# Antibody Fv design against a Bacteroidales RNA-binding protein

The target was an RNA-binding protein from Bacteroidales, or possibly one domain of it.

Target sequence: MELHIIDRIAIPSILPAENSFMDYNLKRSIIKKVGINKEDVEKYNIKEDAENKRTTWDINADRENPHVVDFTEQELAYLKSACEKLSDTPAPDYLWDTVEKIYAAAQATA

Its binding site spanned helices, loops and strands, and mixed hydrophobic side chains with charged ones. The binder was an antibody Fv.

Starting design: VH: EVQLVQSGAEVKKPGESLKISCKGSGYDITFSWIGWVRQMPGKGLEWMGIINKFMRTIRYSPSFQGQVTISADKSITTAYLQWSSLKASDTAMYYCARQFLNLYVDYWGQGTLVTVSS VL: DIVMTQTPLSSPVTLGQPASISCRSSQSLVDDDGYNYLSWLQQRPGQPPRLLIYDATKRASGVPDRFSGSGAGTDFTLKISRVEAEDVGVYYCMQDLQLPYTFGGGTKVEIK

Co-folded model of the target and the binder:
């Protein structure tokens, strides 16, 4: 599954705060796989723009070099379930783009 | 500009509850964690715990686990540090600090002096 | 917990002269990514801590170039090339490799 920076931000934000022990382990694994690290800061030139209260990055590097992640079937099911809980909640458009990626990946494994 | 503005000084008696706040501005909350640090009078710095306001992830230092509660409001701009029952030994300066990603802890609040005396 | 040991405890310095502060950790602060998770903080009298150096050697925004960090692994040094009156305060090293983050005991820099 190919993730851009915006997907890597969105995924942790949709995961439930309260989980069974088994789901907590899936959550931790997903966050580790998608999380932005020190290596990514240099790779994508991630910076703060304090004037506009925004984080910026190299859009071309992001587009050309997506982060490739292999989620397990259990992780995809957990992600899909988290997405389904959002269906009636207003959210930014980028979140729904990420949700569509998750649904497509989850169906491909079914 | 990044700013962390903390609530004012508190004078309390043992056994009272207290909730102090840290309001962050000038940064994207998605990439940030808020930590709490204690500085006892005349002493060094002690890490208490950290919260990501967006992901609602909380991690406490072991010595503070069960002793305080770290939380954030629904607007996700304010973090809180809370005691259910204060002790005289809780007398200290309390700082909030921002961590940018897993990179560094860079901005600090002005501090909240908590005095607990009978 | 990672124990951070600072020396000296006090560093009286003549204005314009250099100061050097040492920090040693009980275990390596280098992660699998090759970065040293060591920061230096300045706390001026009556003020909150301020980040000076992160990743052992990198100056934070707005920090004068008279401040420099060096070292790796378990041994780190903060140098002030020419101490100014505004540099008076307590300096802390801090590890942010693993929770709980821990601090050195502090070094008081003062003008003699």
């Amino acid at each position: 599954m190919e993730l851009h920076i915006i997907d890597r931000i969105a995924i942790p934000s949709i995961l439930p705060a309260e989980n069974s022990f088994m789901d907590y382990n899936l959550k931790r694994s997903i966050i580790k796989k998608v999380g932005i690290n020190k290596e990514d800061v240099e790779k994508y030139n991630i910076k703060e723009d304090a004037e506009n209260k925004r984080t910026t990055w190299d859009i071309n590097a992001d587009r050309e070099n997506p982060h490739v992640v292999d989620f397990t079937e259990q992780e995809l099911a957990y992600l899909k379930s988290a997405c389904e809980k959002l269906s009636d909640t207003p959210a930014p458009d980028y979140l729904w783009d990420t949700v569509e990626k998750i649904y497509a990946a989850a169906q491909a494994t079914a | 500009e990044v700013q962390l503005v903390q609530s004012g000084a508190e004078v309390k008696k043992p056994g009272e509850s207290l909730k102090i706040s840290c309001k962050g501005s000038g940064y994207d909350i998605t990439f940030s964690w808020i930590g709490w640090v204690r500085q006892m009078p005349g002493k060094g710095l002690e890490w208490m715990g950290i919260i990501n306001k967006f992901m609602r992830t909380i991690r406490y230092s072991p010595s503070f686990q069960g002793q305080v509660t770290i939380s954030a409001d629904k607007s996700i701009t304010t973090a809180y540090l809370q005691w259910s029952s204060l002790k005289a030994s809780d007398t200290a300066m309390y700082y909030c600090a921002r961590q940018f990603l897993n990179l560094y802890v860079d901005y600090w609040g002005q501090g909240t002096l908590v005095t607990v005396s009978s | 917990d990672i124990v951070m040991t600072q020396t000296p405890l006090s560093s009286p310095v003549t204005l314009g002269q250099p100061a050097s502060i040492s920090c040693r950790s009980s275990q390596s602060l280098v992660d699998d990514d090759g970065y040293n998770y060591l920061s230096w903080l300045q706390q001026r009298p009556g003020q909150p801590p301020r980040l000076l150096i992160y990743d052992a050697t990198k100056r934070a925004s707005g920090v004068p170039d008279r401040f420099s960090g060096s070292g790796a692994g378990t041994d780190f040094t903060l140098k002030i090339s020419r101490v100014e009156a505004e540099d008076v305060g307590v300096y802390y090293c801090m590890q942010d490799l693993q929770l709980p983050y821990t601090f050195g005991g502090g070094t008081k820099v003062e003008i003699k």

Binder residues carry the prefix H: (heavy chain) or L: (light chain) and are numbered sequentially along each chain; target residues have no prefix. At the start, CDR-H1 lay against I9, R54 and T55, and CDR-H2 against P12 and S13. CDR-H3 reached I36, K38, V41 and E48, while the light chain gathered around K38.

All structures and binding outcomes here were computed, not measured. Each trial was made from, and compared with, the best design so far, called the incumbent.

Trial 1. H:L101->I moved the branch point of a CDR-H3 side chain that rested on I36, in a target loop. The variant was predicted to bind more weakly, and the starting design stayed. No reliable placement of the complex emerged, so contacts could not explain the loss.

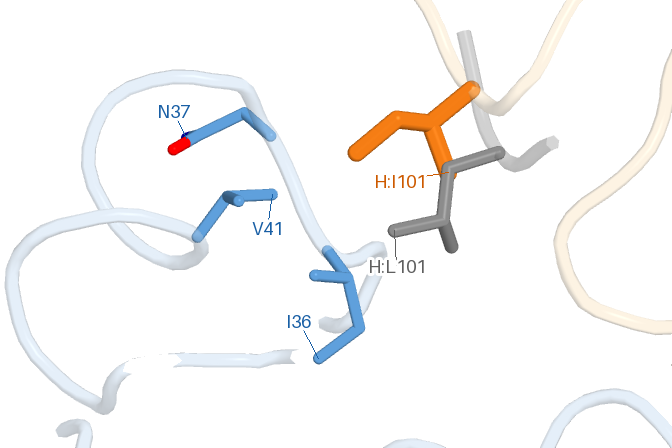
H:L101->I beside target I36, N37 and V41, with the old side chain gray, the new one orange and target residues blue. Throughout, dashed lines are the polar contacts of just the one model drawn; the text follows the consensus of the predictions, so the two can differ.

Trial 2. H:T30->R put a long, positive side chain in CDR-H1, where threonine had touched the helical I9. This was a predicted gain and became the incumbent. Arginine still lay against I9, and H:R56 gained a hydrogen bond to the backbone of I14. Since H:R30 found no new partner, the benefit may have been indirect.

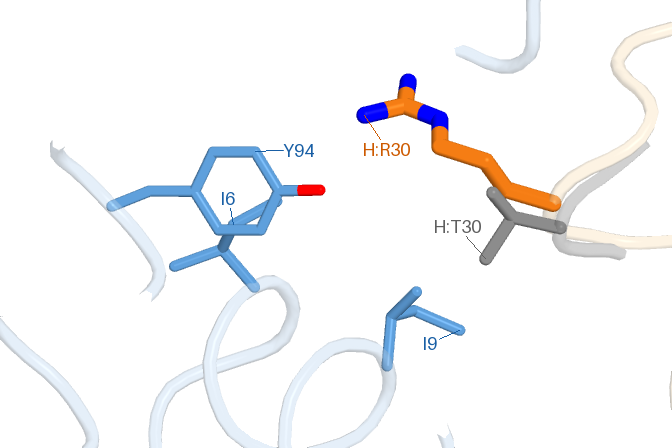
H:T30->R with target I6, I9 and Y94.

Trial 3. H:R30->L + H:F100->L replaced the arginine on I9 and the CDR-H3 ring that leaned on the strand residue E48. The pair was expected to hurt badly and was dropped. The complex could not be modelled with confidence, and neither mutation could be blamed separately.

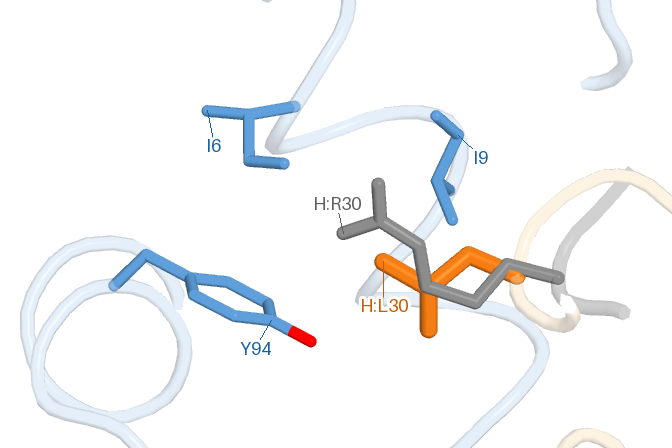
H:R30->L with target I6, I9 and Y94.

Trial 4. H:R30->L + H:F54->Y changed the same arginine and added a hydroxyl to a CDR-H2 ring touching I9 and S13. The result was a predicted loss, so the incumbent stood. Leucine kept the I9 contact, while tyrosine stayed on S13, left I9 and hydrogen-bonded to Y94. The new bond evidently did not offset the cost of the pair.

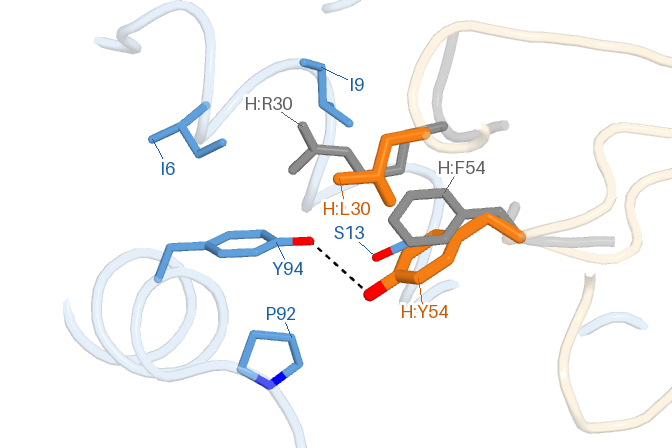
H:R30->L + H:F54->Y among target I6, I9, S13, P92 and Y94.

Trial 5. H:D28->G + H:L101->V removed an aspartate that touched R54 and T55 and hydrogen-bonded to the T55 backbone, and shortened the leucine on I36. Predicted binding was far weaker, and neither mutation was kept. There was no dependable binding geometry to inspect. Trimming both loops may have removed too much support, but their shares were unresolved.

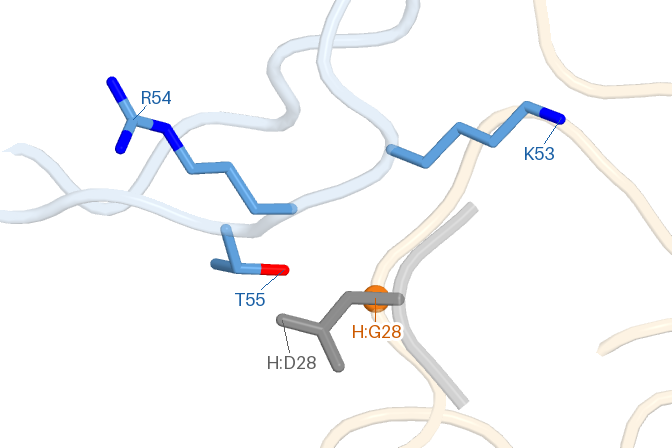
H:D28->G beside target K53, R54 and T55.

Trial 6. H:I29->F + H:L103->V enlarged a CDR-H1 residue with no consistent target contact and shortened a CDR-H3 leucine that touched K38 and V41 and hydrogen-bonded to K38 through its own backbone. The design was predicted to bind more tightly, and both mutations joined H:R30 in the incumbent. Valine preserved the leucine's contacts, and H:F29 still had no regular target partner. H:F100 gained I46 and T55, and H:R56 gained a backbone hydrogen bond with K27, while the bonds from H:D28 to T55 and H:R56 to I14 disappeared. The loops seemed to have settled differently, though this trial could not assign the credit.

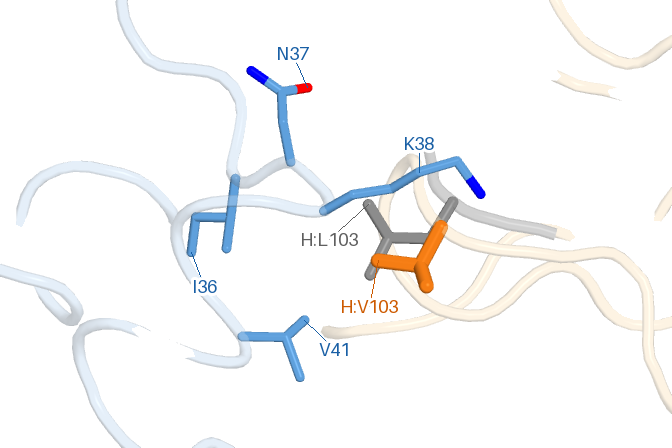
H:L103->V with target I36, N37, K38 and V41.

Trial 7. H:F54->Y, now alone, altered the ring lying on I9 and S13. Predicted binding was essentially unchanged, and phenylalanine stayed. Tyrosine held both contacts and hydrogen-bonded to Y94, perhaps only repaying the cost of taking its hydroxyl out of water. This pointed toward H:R30->L as the liability in trial 4, although the background differed.

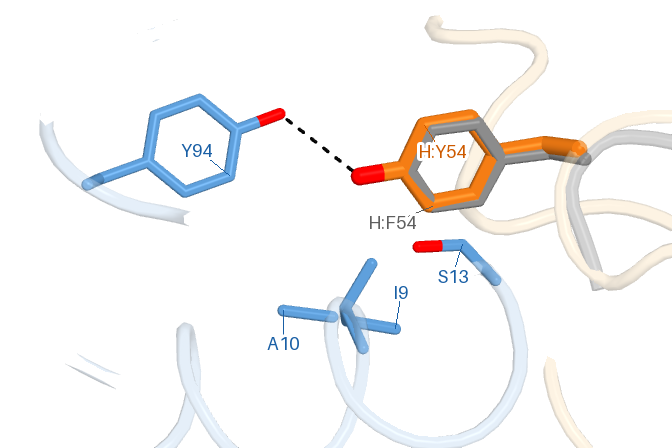
H:F54->Y near target I9, A10, S13 and Y94.

Trial 8. H:L101->I was repeated on the current incumbent, where the leucine touched both I36 and I46. This time it was expected to help, and it was carried forward. Isoleucine touched only I36, but H:F31 gained I5 and I36. Branching nearer the backbone may have made room for that ring. The contrast with trial 1 suggested that the benefit depended on the mutations adopted in between.

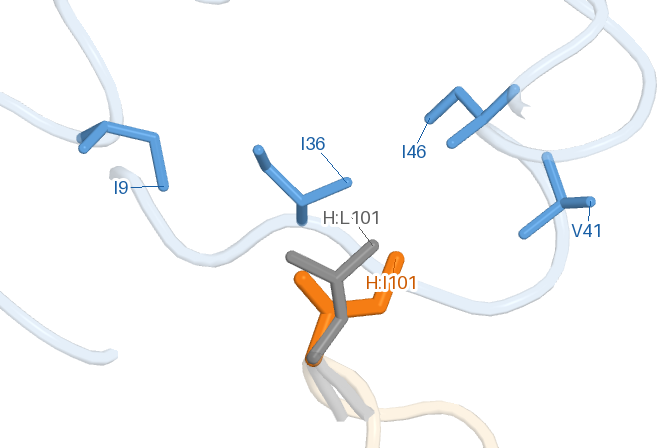
H:L101->I with target I9, I36, V41 and I46.

Trial 9. H:F100->N exchanged the ring contacting I46, E48 and T55 for a small polar amide. A large predicted loss ruled it out. Asparagine made no lasting target contact, H:F31 lost I36, and the main-chain hydrogen bond between H:N102 and I36 disappeared. New contacts elsewhere, including a hydrogen bond from L:Y35 to E42, did not compensate. The ring probably both covered target surface and braced its neighbours.

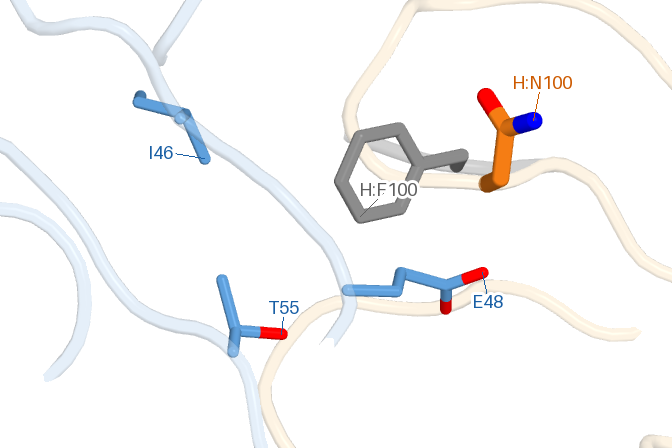
H:F100->N beside target I46, E48 and T55.

Trial 10. H:F31->L substituted an aliphatic side chain for the CDR-H1 ring nestled among I5, I9, I36, T55 and W57. It was predicted to bind more weakly and was set aside. Leucine reached only I9 and T55, and H:F100 lost I46 and T55, although H:T57 gained a hydrogen bond to K27. Hydrophobicity without the ring's size and shape was apparently insufficient.

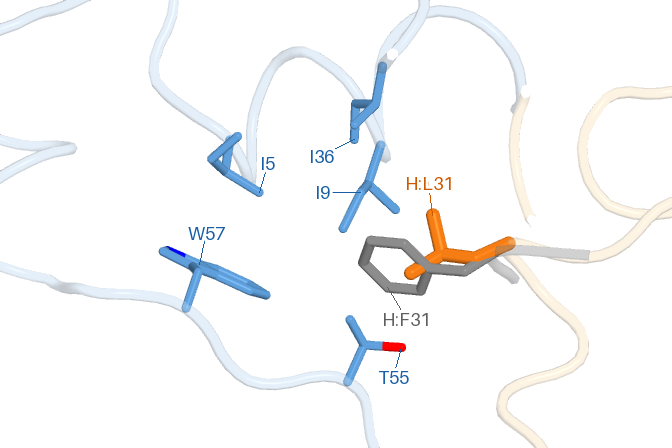
H:F31->L among target I5, I9, I36, T55 and W57.

Trial 11. H:F100->W placed a larger aromatic group where phenylalanine met I46, E48 and T55. This was expected to hurt, and the incumbent remained. Tryptophan touched V41, I46, K47 and E48 and hydrogen-bonded to E48, but gave up T55. Its bulk likely forced a different seating that the added contacts did not pay for.

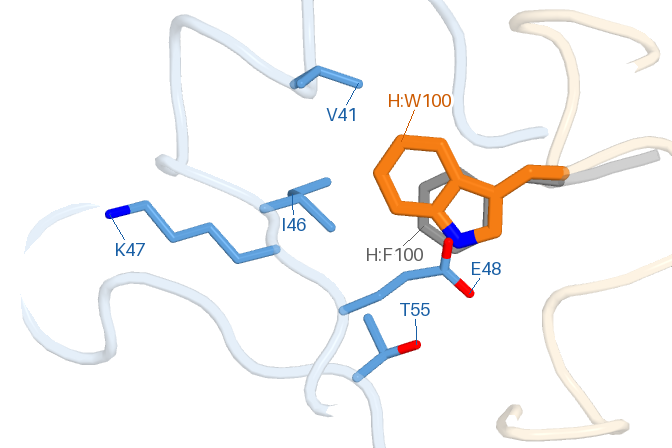
H:F100->W with target V41, I46, K47, E48 and T55.

Trial 12. H:F100->Y added just a hydroxyl to the same ring on I46, E48 and T55. The mutation gave a predicted loss and was not kept. Tyrosine retained only E48. Accommodating the polar tip may have drawn the ring away from I46 and T55; like asparagine and tryptophan, it failed to hold T55.

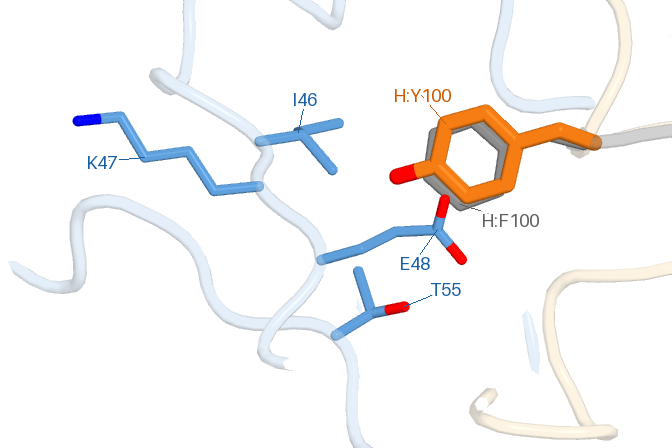
H:F100->Y near target I46, K47, E48 and T55.

Trial 13. H:I101->M swapped the branched residue on I36 for a longer, flexible one. The variant was predicted to bind far more weakly, so isoleucine stayed. Methionine reached I36 and I46, and L:K58 formed a salt bridge with E42, but H:F31 lost I5 and I36, and H:R56 lost its bond with K27. As with leucine before trial 8, reaching I46 coincided with a less engaged H:F31, suggesting competition for space.

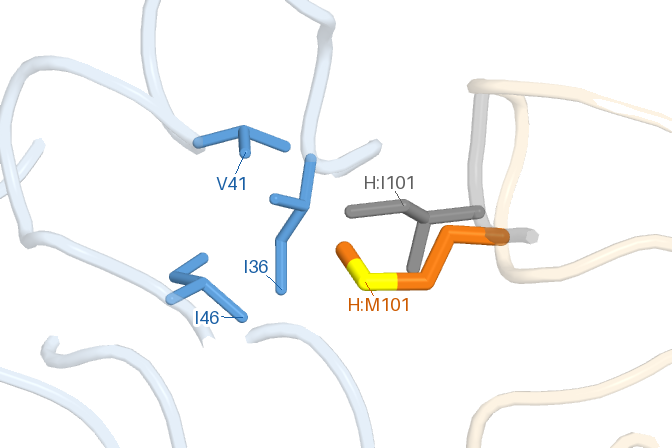
H:I101->M beside target I36, V41 and I46.

Trial 14. H:F31->P put proline in place of the ring surrounded by I5, I9, I36, T55 and W57. The predicted loss was large, and the incumbent was retained. Proline only grazed T55, while H:D28 picked up contact with K53 and a hydrogen bond to T55. The hydrophobic patch was probably left uncovered, and proline's constrained backbone may also have distorted the loop.

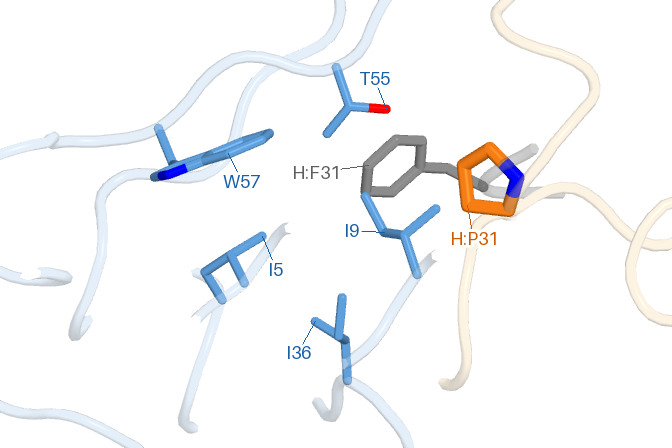
H:F31->P among target I5, I9, I36, T55 and W57.

Trial 15. L:Y37->D introduced a negative charge in CDR-L1, where tyrosine lay against K38. It made little difference to predicted binding and was not adopted. Aspartate formed a salt bridge with K38 and L:D33 met E39, but H:V103 lost its backbone hydrogen bond to K38 and H:R56 left A17. The gains and losses plausibly cancelled, especially as K38 already had a charge partner in L:D55.

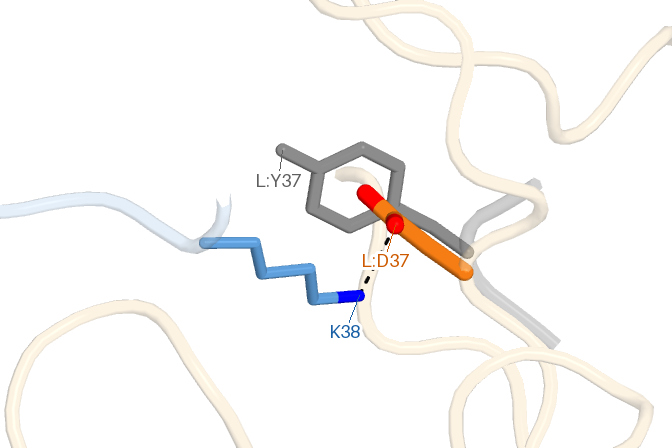
L:Y37->D beside target K38.

Trial 16. H:M55->Y put an aromatic ring in CDR-H2, where methionine rested on the helical P12. It was expected to hurt, and methionine was kept. Tyrosine touched I9, P12 and S13, and H:D28 gained contact with T55. These contacts did not account for the loss.

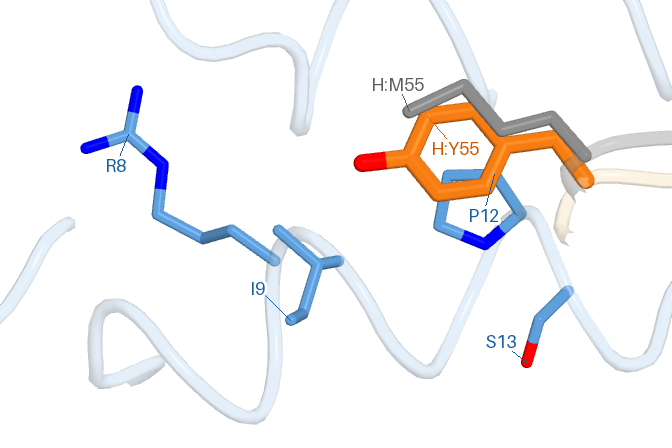
H:M55->Y with target R8, I9, P12 and S13.

Trial 17. H:N102->F replaced a CDR-H3 asparagine that touched I36 and N37, hydrogen-bonded to N37 and paired backbone to backbone with I36. The design was predicted to bind much more weakly and was discarded. Phenylalanine merely brushed I36 and K38, the hydrogen bonds vanished, and H:F31 lost I36. A small polar residue likely let the two backbones approach in a way the ring could not.

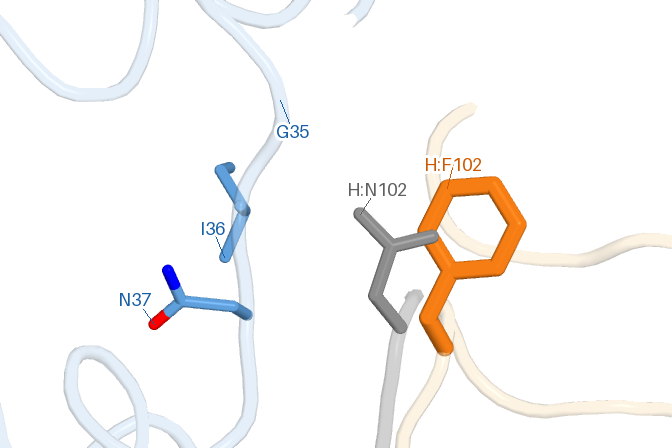
H:N102->F near target G35, I36 and N37.

Trial 18. H:V103->L restored the starting residue where valine touched K38 and hydrogen-bonded to it through the backbone. This was a large predicted loss, and valine stayed. Leucine kept those interactions and added V41, but H:F100 lost I46. The reversal showed that valine mattered on its own in this background, perhaps because its compactness let CDR-H3 seat H:F100 better.

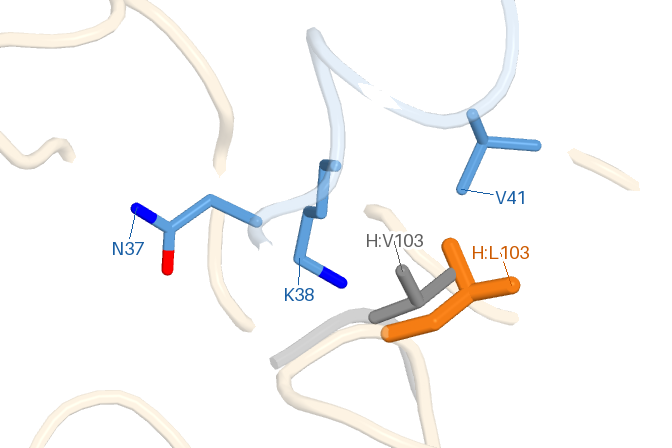
H:V103->L with target N37, K38 and V41.

The best design overall was the incumbent from trial 8, carrying H:I29->F + H:T30->R + H:L101->I + H:L103->V. It was predicted to bind far more tightly than the start, and its interface was modelled with confidence.

Final design: VH: EVQLVQSGAEVKKPGESLKISCKGSGYDFRFSWIGWVRQMPGKGLEWMGIINKFMRTIRYSPSFQGQVTISADKSITTAYLQWSSLKASDTAMYYCARQFINVYVDYWGQGTLVTVSS VL: DIVMTQTPLSSPVTLGQPASISCRSSQSLVDDDGYNYLSWLQQRPGQPPRLLIYDATKRASGVPDRFSGSGAGTDFTLKISRVEAEDVGVYYCMQDLQLPYTFGGGTKVEIK

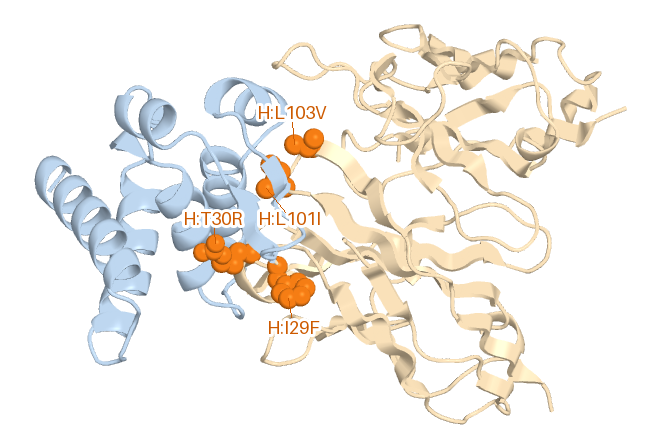
The whole final complex, with the target pale blue, the binder pale orange and side chains that differ from the start as orange spheres.

Against this target, the predictions favored an interface built on two phenylalanines: H:F31 in the largely hydrophobic patch of I5, I9, I36, T55 and W57, and H:F100 across I46, E48 and T55. Beside them, they favored the small polar H:N102, hydrogen-bonded to the I36–N37 loop, flanked by the compact, beta-branched H:I101 and H:V103. Those flanking residues seemed to work by letting the rings settle, and isoleucine helped only once the other mutations were present.

Around that core, the predictions preferred arginine at H:30, although it had no consistent target contact in the final model, and methionine over tyrosine at H:55. The contribution of H:F29 was never isolated. Salt bridges from H:R98 to E48 and L:D55 to K38 were present at both start and finish but went untested. H:54 tolerated tyrosine and L:37 tolerated aspartate, without predicted benefit.

The predictions argued against shrinking H:F31, making H:F100 larger or more polar, putting a bulky ring at H:102, or lengthening H:I101 or H:V103. An extra contact, hydrogen bond or salt bridge was generally not expected to help if it came with unseating either central ring.